# Tuning a minibinder against a lipocalin-like protein

The target is a lipocalin-like domain-containing protein from Rhodobacterales.

Target sequence: MAIRSGGTDQPTAGSLTGSWTGRYDYANPADGEPVAFDAVLTQTGPTLRGETVETNTFCDSAGDTLMAVLSGTRRGGSVRFLKTYTDFDTNSRPTYEGEVNATATRITGRWYFPDAPHVHGTFLMARTRSAAVRRPAEAAAVIDA

Starting binder sequence: MTLEQVRRDAPELAADPGDMEILGEIFERVAENDVDDELQRELTRETAERLKDNGAPGKVIFPAMMFLDMAIAEERERRQ

The predicted pose of the binder on its target:
């Protein structure tokens, strides 16, 4: 009997490093419209980091987009990360938990707030062709002297 | 973060006087207390639950939790 296990459900997928586009949705549509975002991920071993830019649906004074950083881990085909918006000084961080497909070209899953579990939904991410880039020049440009 | 800033910056949250009354009561407790991490979590849960009970949608509750964290961070700085 071959005991090497089939305990791994998926082959090892490639690195998640690169450019992605995504969307998050509220589980109840009455809670809000879907929100599109772009992401750049960097995977180093089990560590997953990233930056996102999304449409600002939170507050008029923050401009057209909000930025966040992602910090988390990948374990096989699973990812888990926290998303921290950099436009606010905040510890209220949605948690994202998702699964990577076999070719490492899609990530799908759920997001939620641990301290407000009724604020939750789903997300998906797919690789983009190379970003023609939104360099963060716009986000970094406001330095008042 | 003040309630005046919330009114200018978050018109959907500001459109419901009940939501603003809830947030105002929470902001007063922030100003009146030394908020440690445990109390911050309690205030976050209370804010989210009371806004939900008043009918606020998730897209209002999500940023309200961010504004609460900003108010707490600013109060901590003032007390140093």
């Amino acid at each position: 009997m071959a005991i090497r296990s089939g305990g791994t459900d998926q082959p090892t997928a490639g690195s998640l490093t690169g450019s992605w586009t995504g969307r998050y949705d509220y589980a109840n549509p009455a809670d809000g419209e879907p929100v599109a975002f772009d992401a750049v991920l960097t995977q180093t071993g089990p560590t997953l980091r990233g930056e996102t830019v999304e449409t600002n649906t939170f507050c008029d004074s923050a401009g057209d987009t909000l930025m966040a950083v992602l910090s988390g881990t990948r374990r096989g085909g699973s990812v888990r990360f926290l998303k921290t918006y950099t436009d606010f000084d905040t510890n209220s961080r949605p948690t994202y938990e998702g699964e990577v497909n076999a070719t490492a070209t899609r990530i799908t899953g759920r997001w939620y707030f641990p301290d407000a579990p009724h604020v939750h939904g789903t997300f998906l991410m797919a690789r983009t062709r190379s970003a023609a880039v939104r360099r963060p020049a716009e986000a970094a440009a406001v330095i008042d002297a | 973060m003040t309630l005046e800033q919330v009114r200018r910056d978050a018109p959907e949250l500001a459109a419901d006087p009940g939501d603003m009354e809830i947030l105002g009561e929470i902001f007063e407790r922030v100003a009146e207390n030394d908020v440690d991490d445990e109390l911050q979590r309690e205030l976050t849960r209370e804010t989210a639950e009371r806004l939900k009970d008043n009918g606020a949608p998730g897209k209002v509750i999500f940023p309200a939790m961010m504004f609460l964290d900003m108010a707490i961070a600013e109060e901590r700085e003032r007390r140093q």

Every structure and binding outcome here is a computational prediction, and none comes from an experiment.

## 1. What does Phe62→Leu do in the binder's fifth helix?

Phe62→Leu makes the design far less likely to bind than the start, by the model. Binder Phe62 nestles among target Tyr26, Phe58, Tyr85, Pro94, Trp111, Phe113 and Val119, a largely aromatic pocket. With leucine, the binder has no reliable predicted placement. Leucine is hydrophobic too, but probably lacks the size and flat face to fill this space. The starting design remains the current lead.

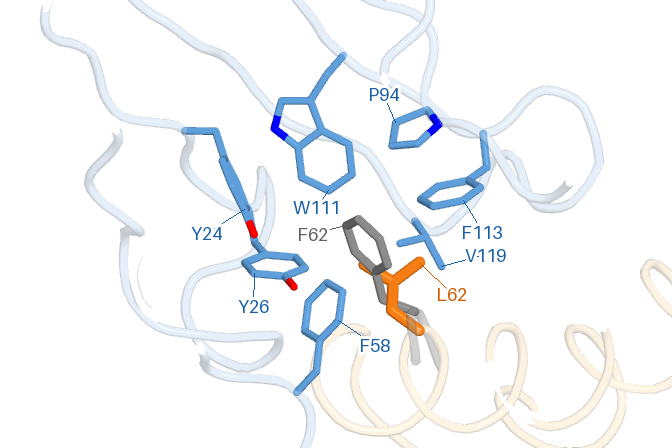
Phe62→Leu is overlaid on the earlier pose, with the old side chain gray, the new one orange and target residues, including Tyr26, Phe58, Trp111 and Phe113, blue. These views use one predicted model apiece and draw its polar contacts as dashes; a bond that most other predictions lack is treated as absent in the text.

## 2. How does Lys52→Phe fare in the fourth helix?

The model finds binding more likely with Lys52→Phe. Both side chains rest against target His118. Nearby, binder Ala48 gives up a backbone hydrogen bond to that histidine and gains contact with target Ala116. An aromatic ring may offer the histidine a broader, firmer surface than flexible lysine does. This variant becomes the current lead.

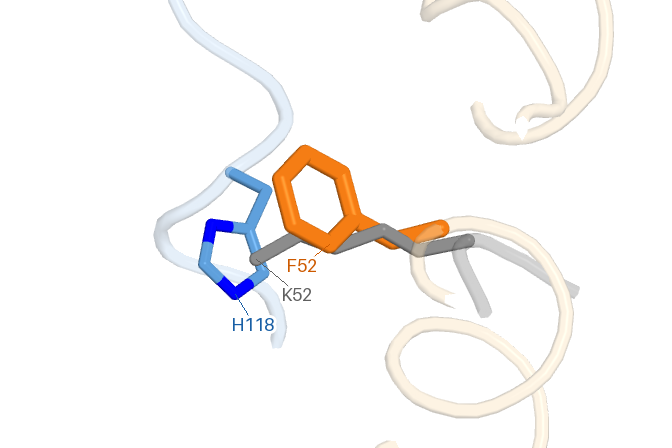
Lys52→Phe is shown beside target His118.

## 3. What follows from Gly58→Ala at the start of the fifth helix?

With Gly58→Ala, predicted binding is far less likely than for the current lead. Binder Gly58 makes a backbone hydrogen bond to target Asp31, while the alanine variant cannot be placed with confidence. The added methyl group may be hard to accommodate as this particular design sits, but the contacts do not establish a cause. The mutation is set aside.

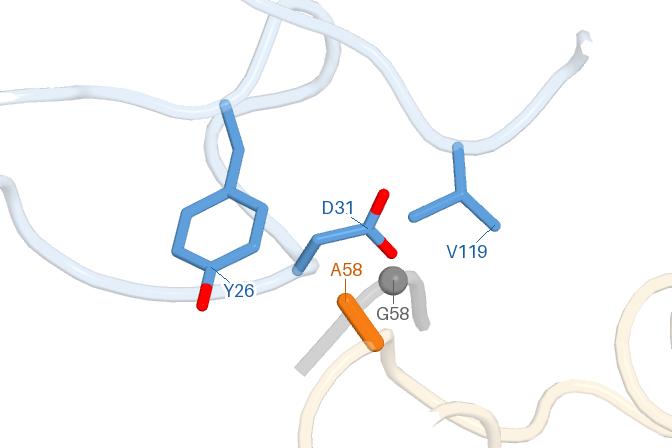
Gly58→Ala appears with target Tyr26, Asp31 and Val119.

## 4. What does Met65→Phe change in the fifth helix?

Met65→Phe leaves the design much less likely to bind, according to the model. The ring keeps methionine's contacts with target Phe113 and Ala116 and also reaches Ser92. Elsewhere, binder Asp9 loses its contact with target Cys59 and its hydrogen bond to Ser61, and binder Phe62 parts from target Tyr26. The rigid ring plausibly nudges the whole binder out of position. Met65 stays.

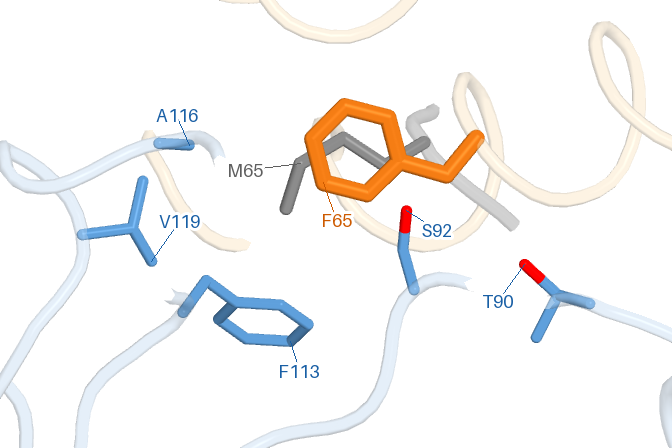
Met65→Phe is drawn near target Ser92, Phe113 and Ala116.

## 5. What is the effect of Glu49→His in the fourth helix?

Binding becomes far less likely in the model after Glu49→His. Binder Glu49 has no consistent contact with the target, and the histidine variant yields no dependable complex. The swap removes a negative charge, but direct contacts do not explain the result. The current lead is unchanged.

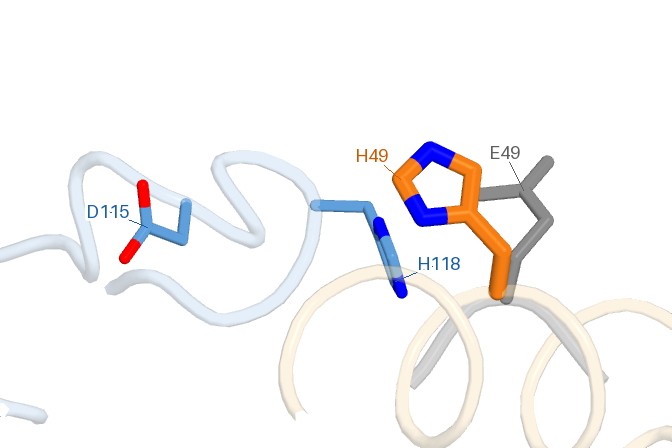
Glu49→His is shown with target Asp115 and His118.

## 6. How does Pro11→Leu play out in the second helix?

The Pro11→Leu variant is predicted to be less likely to bind. Binder Pro11 lies against target Asp60, whereas leucine finds no lasting partner. Binder Asp9 also loses its backbone hydrogen bond to Asp60, and binder Glu12 now brings a negative charge close to that acidic target residue. Proline's constrained backbone may hold this stretch in a more suitable shape. Pro11 is kept.

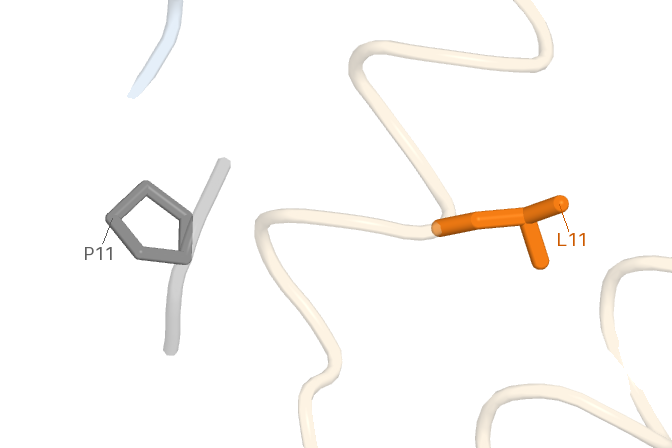
Pro11→Leu is shown with the old binder overlaid on the new pose and no target residue near enough to draw.

## 7. What happens with Phe62→His?

Phe62→His lowers the modelled likelihood of binding. In the current lead, binder Phe62 touches target Tyr24, Tyr26, Phe58, Tyr85, Trp111, Phe113 and Val119. Of these, histidine retains only Phe58, Tyr85 and Phe113.

The setback is milder than with leucine in round 1, although the parent designs differ. That suggests a flat ring suits the pocket, and a larger, nonpolar ring suits it better. Phe62 remains.

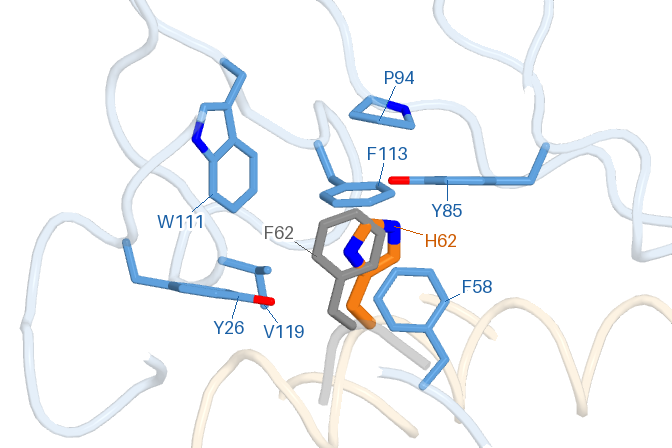
Phe62→His sits among target residues including Tyr26, Phe58, Tyr85, Trp111 and Phe113.

## 8. What does Pro63→Ile do in the fifth helix?

By the model, Pro63→Ile makes binding far more likely. Isoleucine leans on target Phe58, as proline does, but its neighbours adjust. Binder Lys59 shifts its packing from target Asp31 and Gly32 to Thr57 and Phe58, and forms a hydrogen bond to the Thr57 backbone. Binder Phe62 loses contact with target Trp111.

Isoleucine may cover the target's aromatic ring more fully, and it restores the backbone NH that proline lacks, which could steady the helix. The current lead now carries Phe52 and Ile63.

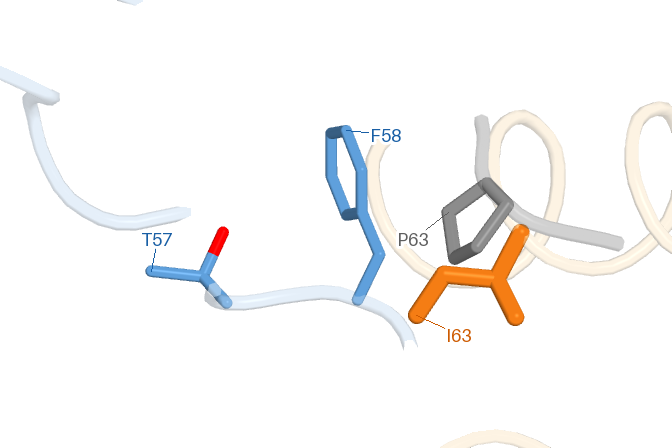
Pro63→Ile is pictured with target Thr57 and Phe58.

## 9. How does Ile63→Lys compare at the same position?

Ile63→Lys is less likely to bind than the current lead, the model predicts. The new lysine still touches target Phe58 and makes its own hydrogen bond to the Thr57 backbone. Binder Lys59 loses its hold on both residues and falls back against target Asp31 and Gly32, while binder Met66 picks up target Thr90.

The hydrogen bond has merely changed hands, and a charged side chain is probably a poorer match here than a branched hydrophobic one. Ile63 stays.

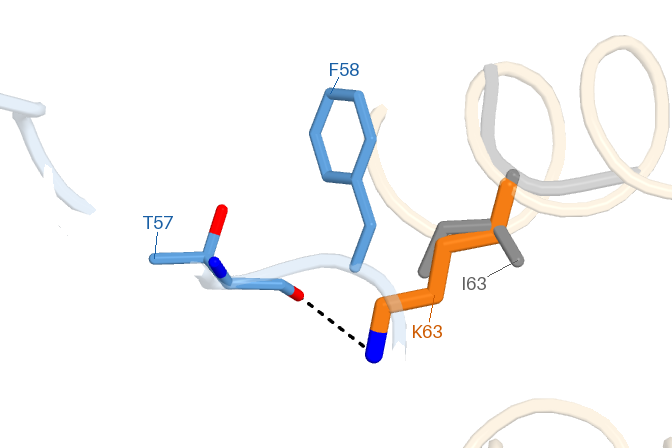
Ile63→Lys is shown next to target Thr57 and Phe58.

## 10. What comes of Lys59→Asn, one helical turn away?

The predicted chance of binding falls with Lys59→Asn. Binder Lys59 lies along target Tyr26, Thr57 and Phe58, forms a salt bridge with Glu33 and donates a hydrogen bond to the Thr57 backbone. Asparagine keeps the Tyr26 contact and a backbone hydrogen bond with target Asp31, but otherwise settles against Asp31 and Gly32.

Short and neutral, it cannot replace lysine's reach or charge. New contacts from binder Asp9 to target Ser61 and binder Met66 to target Thr90 apparently do not compensate. Lys59 is retained.

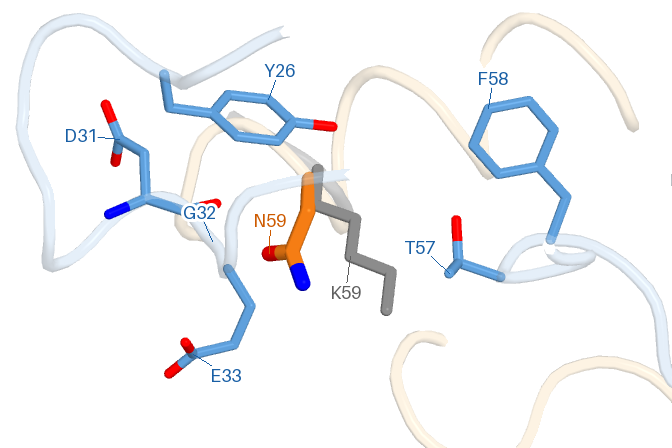
Lys59→Asn appears with target Tyr26, Asp31, Gly32, Glu33, Thr57 and Phe58.

## 11. How does the design respond to Gly58→Phe?

Gly58→Phe gives a design that the model considers far less likely to bind. Binder Gly58 approaches target Asp31 closely enough for a backbone hydrogen bond, and with phenylalanine no trustworthy arrangement emerges. There is probably too little room for a bulky ring at such close quarters. The current lead stands.

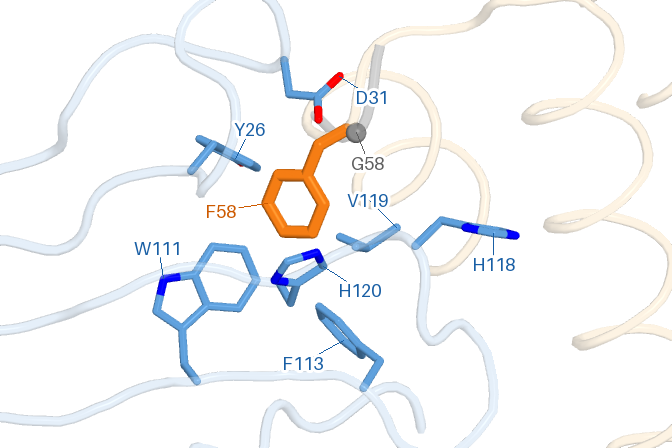
Gly58→Phe is overlaid on the earlier pose, near target Tyr26, Asp31, His118 and Val119.

## 12. What does Asp69→Thr do farther along the fifth helix?

Asp69→Thr sharply reduces the computed likelihood of binding. Binder Asp69 engages a target loop, making hydrogen bonds to Thr90 and Ser92 and to the backbone of Asn91 and Ser92. Threonine only grazes target Asp89 and Ser92. Contacts from binder Asp9 to target Cys59 and binder Ala73 to target Asp89 also disappear. A single hydroxyl seems unable to replace a carboxylate that accepts several hydrogen bonds at once. Asp69 stays.

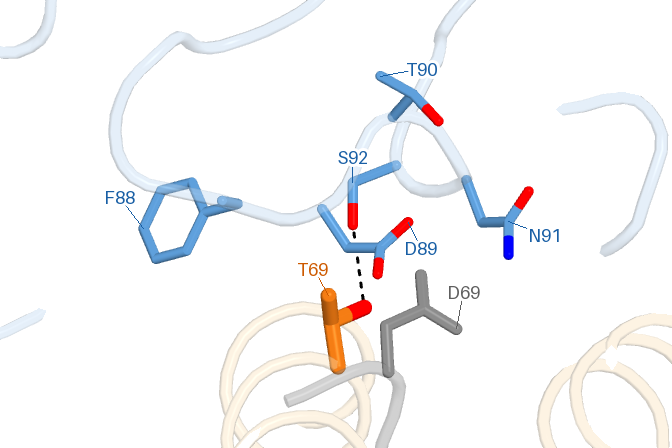
Asp69→Thr is drawn beside the target loop from Phe88 to Ser92.

## 13. Where does Arg8→Ser in the first helix leave the design?

With Arg8→Ser, the model rates binding about as likely as before. Arginine and serine both just brush target Asp60. Since a change in both size and charge has so little effect, this position probably contributes little to the interface. The current lead keeps Arg8.

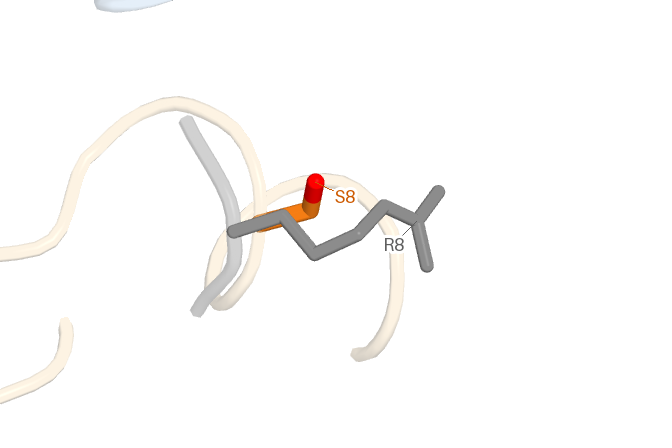
Arg8→Ser is shown with no target residue close enough to include.

## 14. What does Gly58→Ala do in the current lead?

This time Gly58→Ala makes the design more likely to bind, by the model. Alanine preserves the backbone hydrogen bond to target Asp31 and adds packing against Tyr26, Asp31 and Val119. Binder Lys59 gains contact with target Gly32 and loses it with target Phe58.

The same mutation fares very poorly in round 3, and the parent designs differ only by Pro63→Ile. Perhaps isoleucine seats the helix so that a methyl group now fills a small gap. A mutation's value can depend on its neighbours. Ala58 joins the current lead.

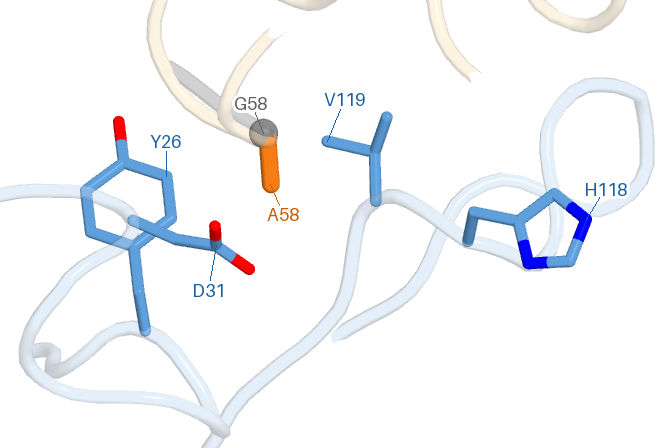
Gly58→Ala is pictured with target Tyr26, Asp31, His118 and Val119.

## 15. How does Asp69→Asn turn out?

The model judges Asp69→Asn less likely to bind. Asparagine still touches target Thr90 and bonds to Ser92, but the hydrogen bonds to Thr90 and to the loop's backbone are gone. It has nearly aspartate's shape, which may explain why it costs less than threonine. However, it trades an accepting oxygen for a donating NH2 group and loses the charge. Asp69 is kept.

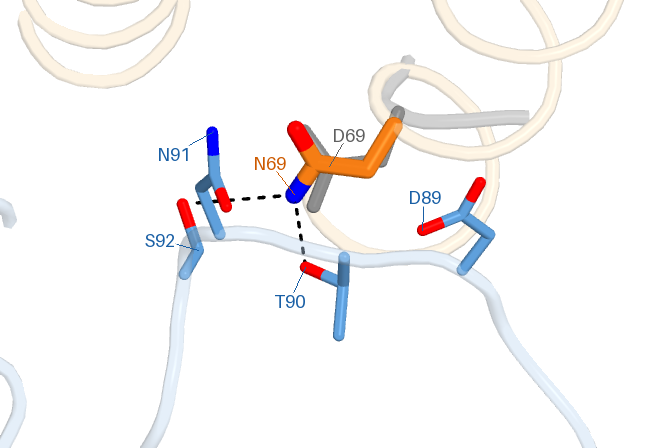
Asp69→Asn is shown with target Asp89, Thr90, Asn91 and Ser92.

## 16. What happens when Phe52→Lys restores the starting residue?

Phe52→Lys makes predicted binding less likely. Lysine still meets target His118, and binder Ala48 regains its backbone hydrogen bond to that residue. This mirrors round 2 and suggests that the ring is worth more than the hydrogen bond, with or without Ala58 and Ile63 in the binder. Phe52 remains.

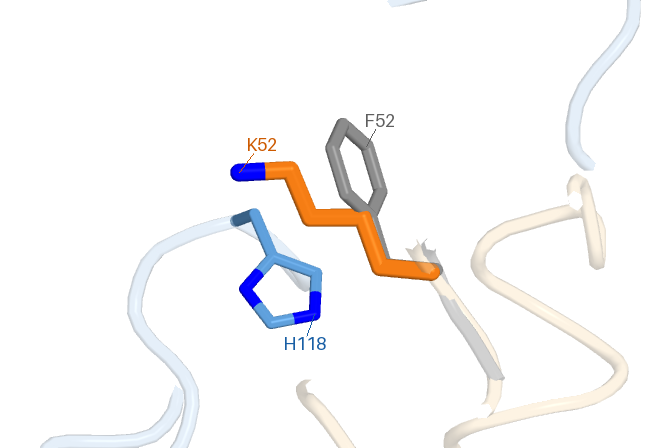
Phe52→Lys appears beside target His118.

## 17. What is the effect of Lys59→Gly?

After Lys59→Gly, the design is far less likely to bind in the model. In the current lead, binder Lys59 contacts target Tyr26, Gly32, Glu33 and Thr57, with a salt bridge to Glu33 and a backbone hydrogen bond to Asp31. The glycine variant has no convincing position on the target. Glycine removes the whole side chain and may loosen the helix, which could explain a larger loss than with asparagine. The mutation is dropped.

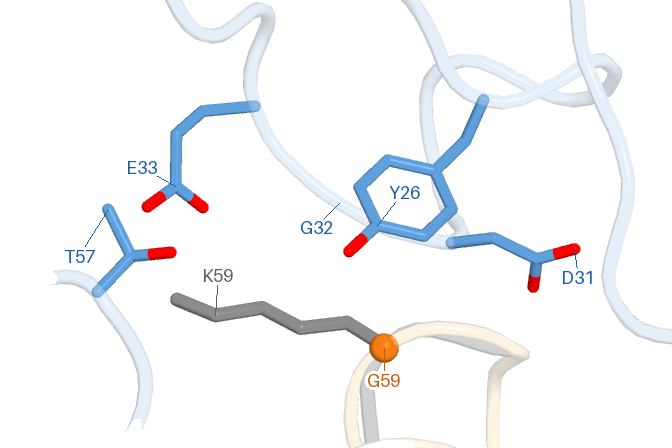
Lys59→Gly is overlaid on the earlier pose, with target Tyr26, Asp31, Gly32, Glu33 and Thr57.

## What this target wants from a binder

The best design overall comes from round 14 and combines Lys52→Phe, Gly58→Ala and Pro63→Ile. By the model, it is far more likely to bind than the start, and its interface is predicted with confidence.

Final binder sequence: MTLEQVRRDAPELAADPGDMEILGEIFERVAENDVDDELQRELTRETAERLFDNGAPAKVIFIAMMFLDMAIAEERERRQ

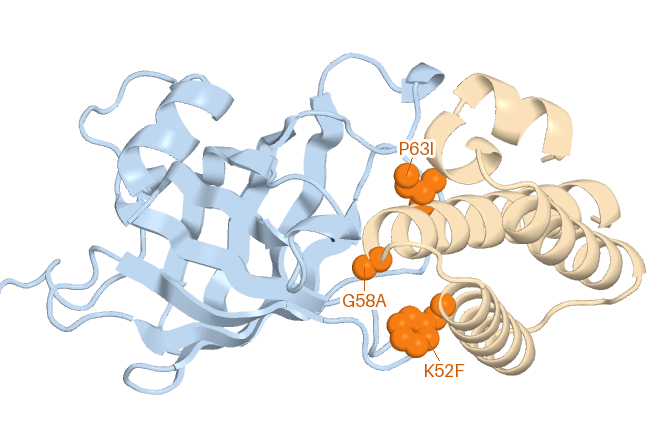
The final complex shows the target in pale blue and the binder in pale orange, with side chains that differ from the start as orange spheres.

The predictions favor a fifth helix that lays well-fitted hydrophobic side chains on the target's aromatic surface. On the binder, that means phenylalanine at 62 for the pocket, isoleucine at 63 against target Phe58, and flexible methionine at 65 against target Phe113. Binder position 58 does best small, with alanine preferred when Ile63 is present and glycine alongside Pro63. From the fourth helix, phenylalanine at 52 suits target His118.

Around this core, the model favors specific polar partners. Binder Lys59 supplies length and a positive charge for target Glu33, and binder Asp69 supplies a carboxylate for the target loop from Thr90 to Ser92. Binder Pro11 appears to support the backbone pairing of Asp9 with target Asp60. Binder Arg45 forms a salt bridge with target Asp115, though no round tests its importance.

The predictions argue against bulky rings at binder positions 58 and 65, smaller residues at 59 and 62, proline or lysine at 63, neutral replacements at 69 and leucine at 11. They also disfavor histidine at 49, for reasons the contacts leave open.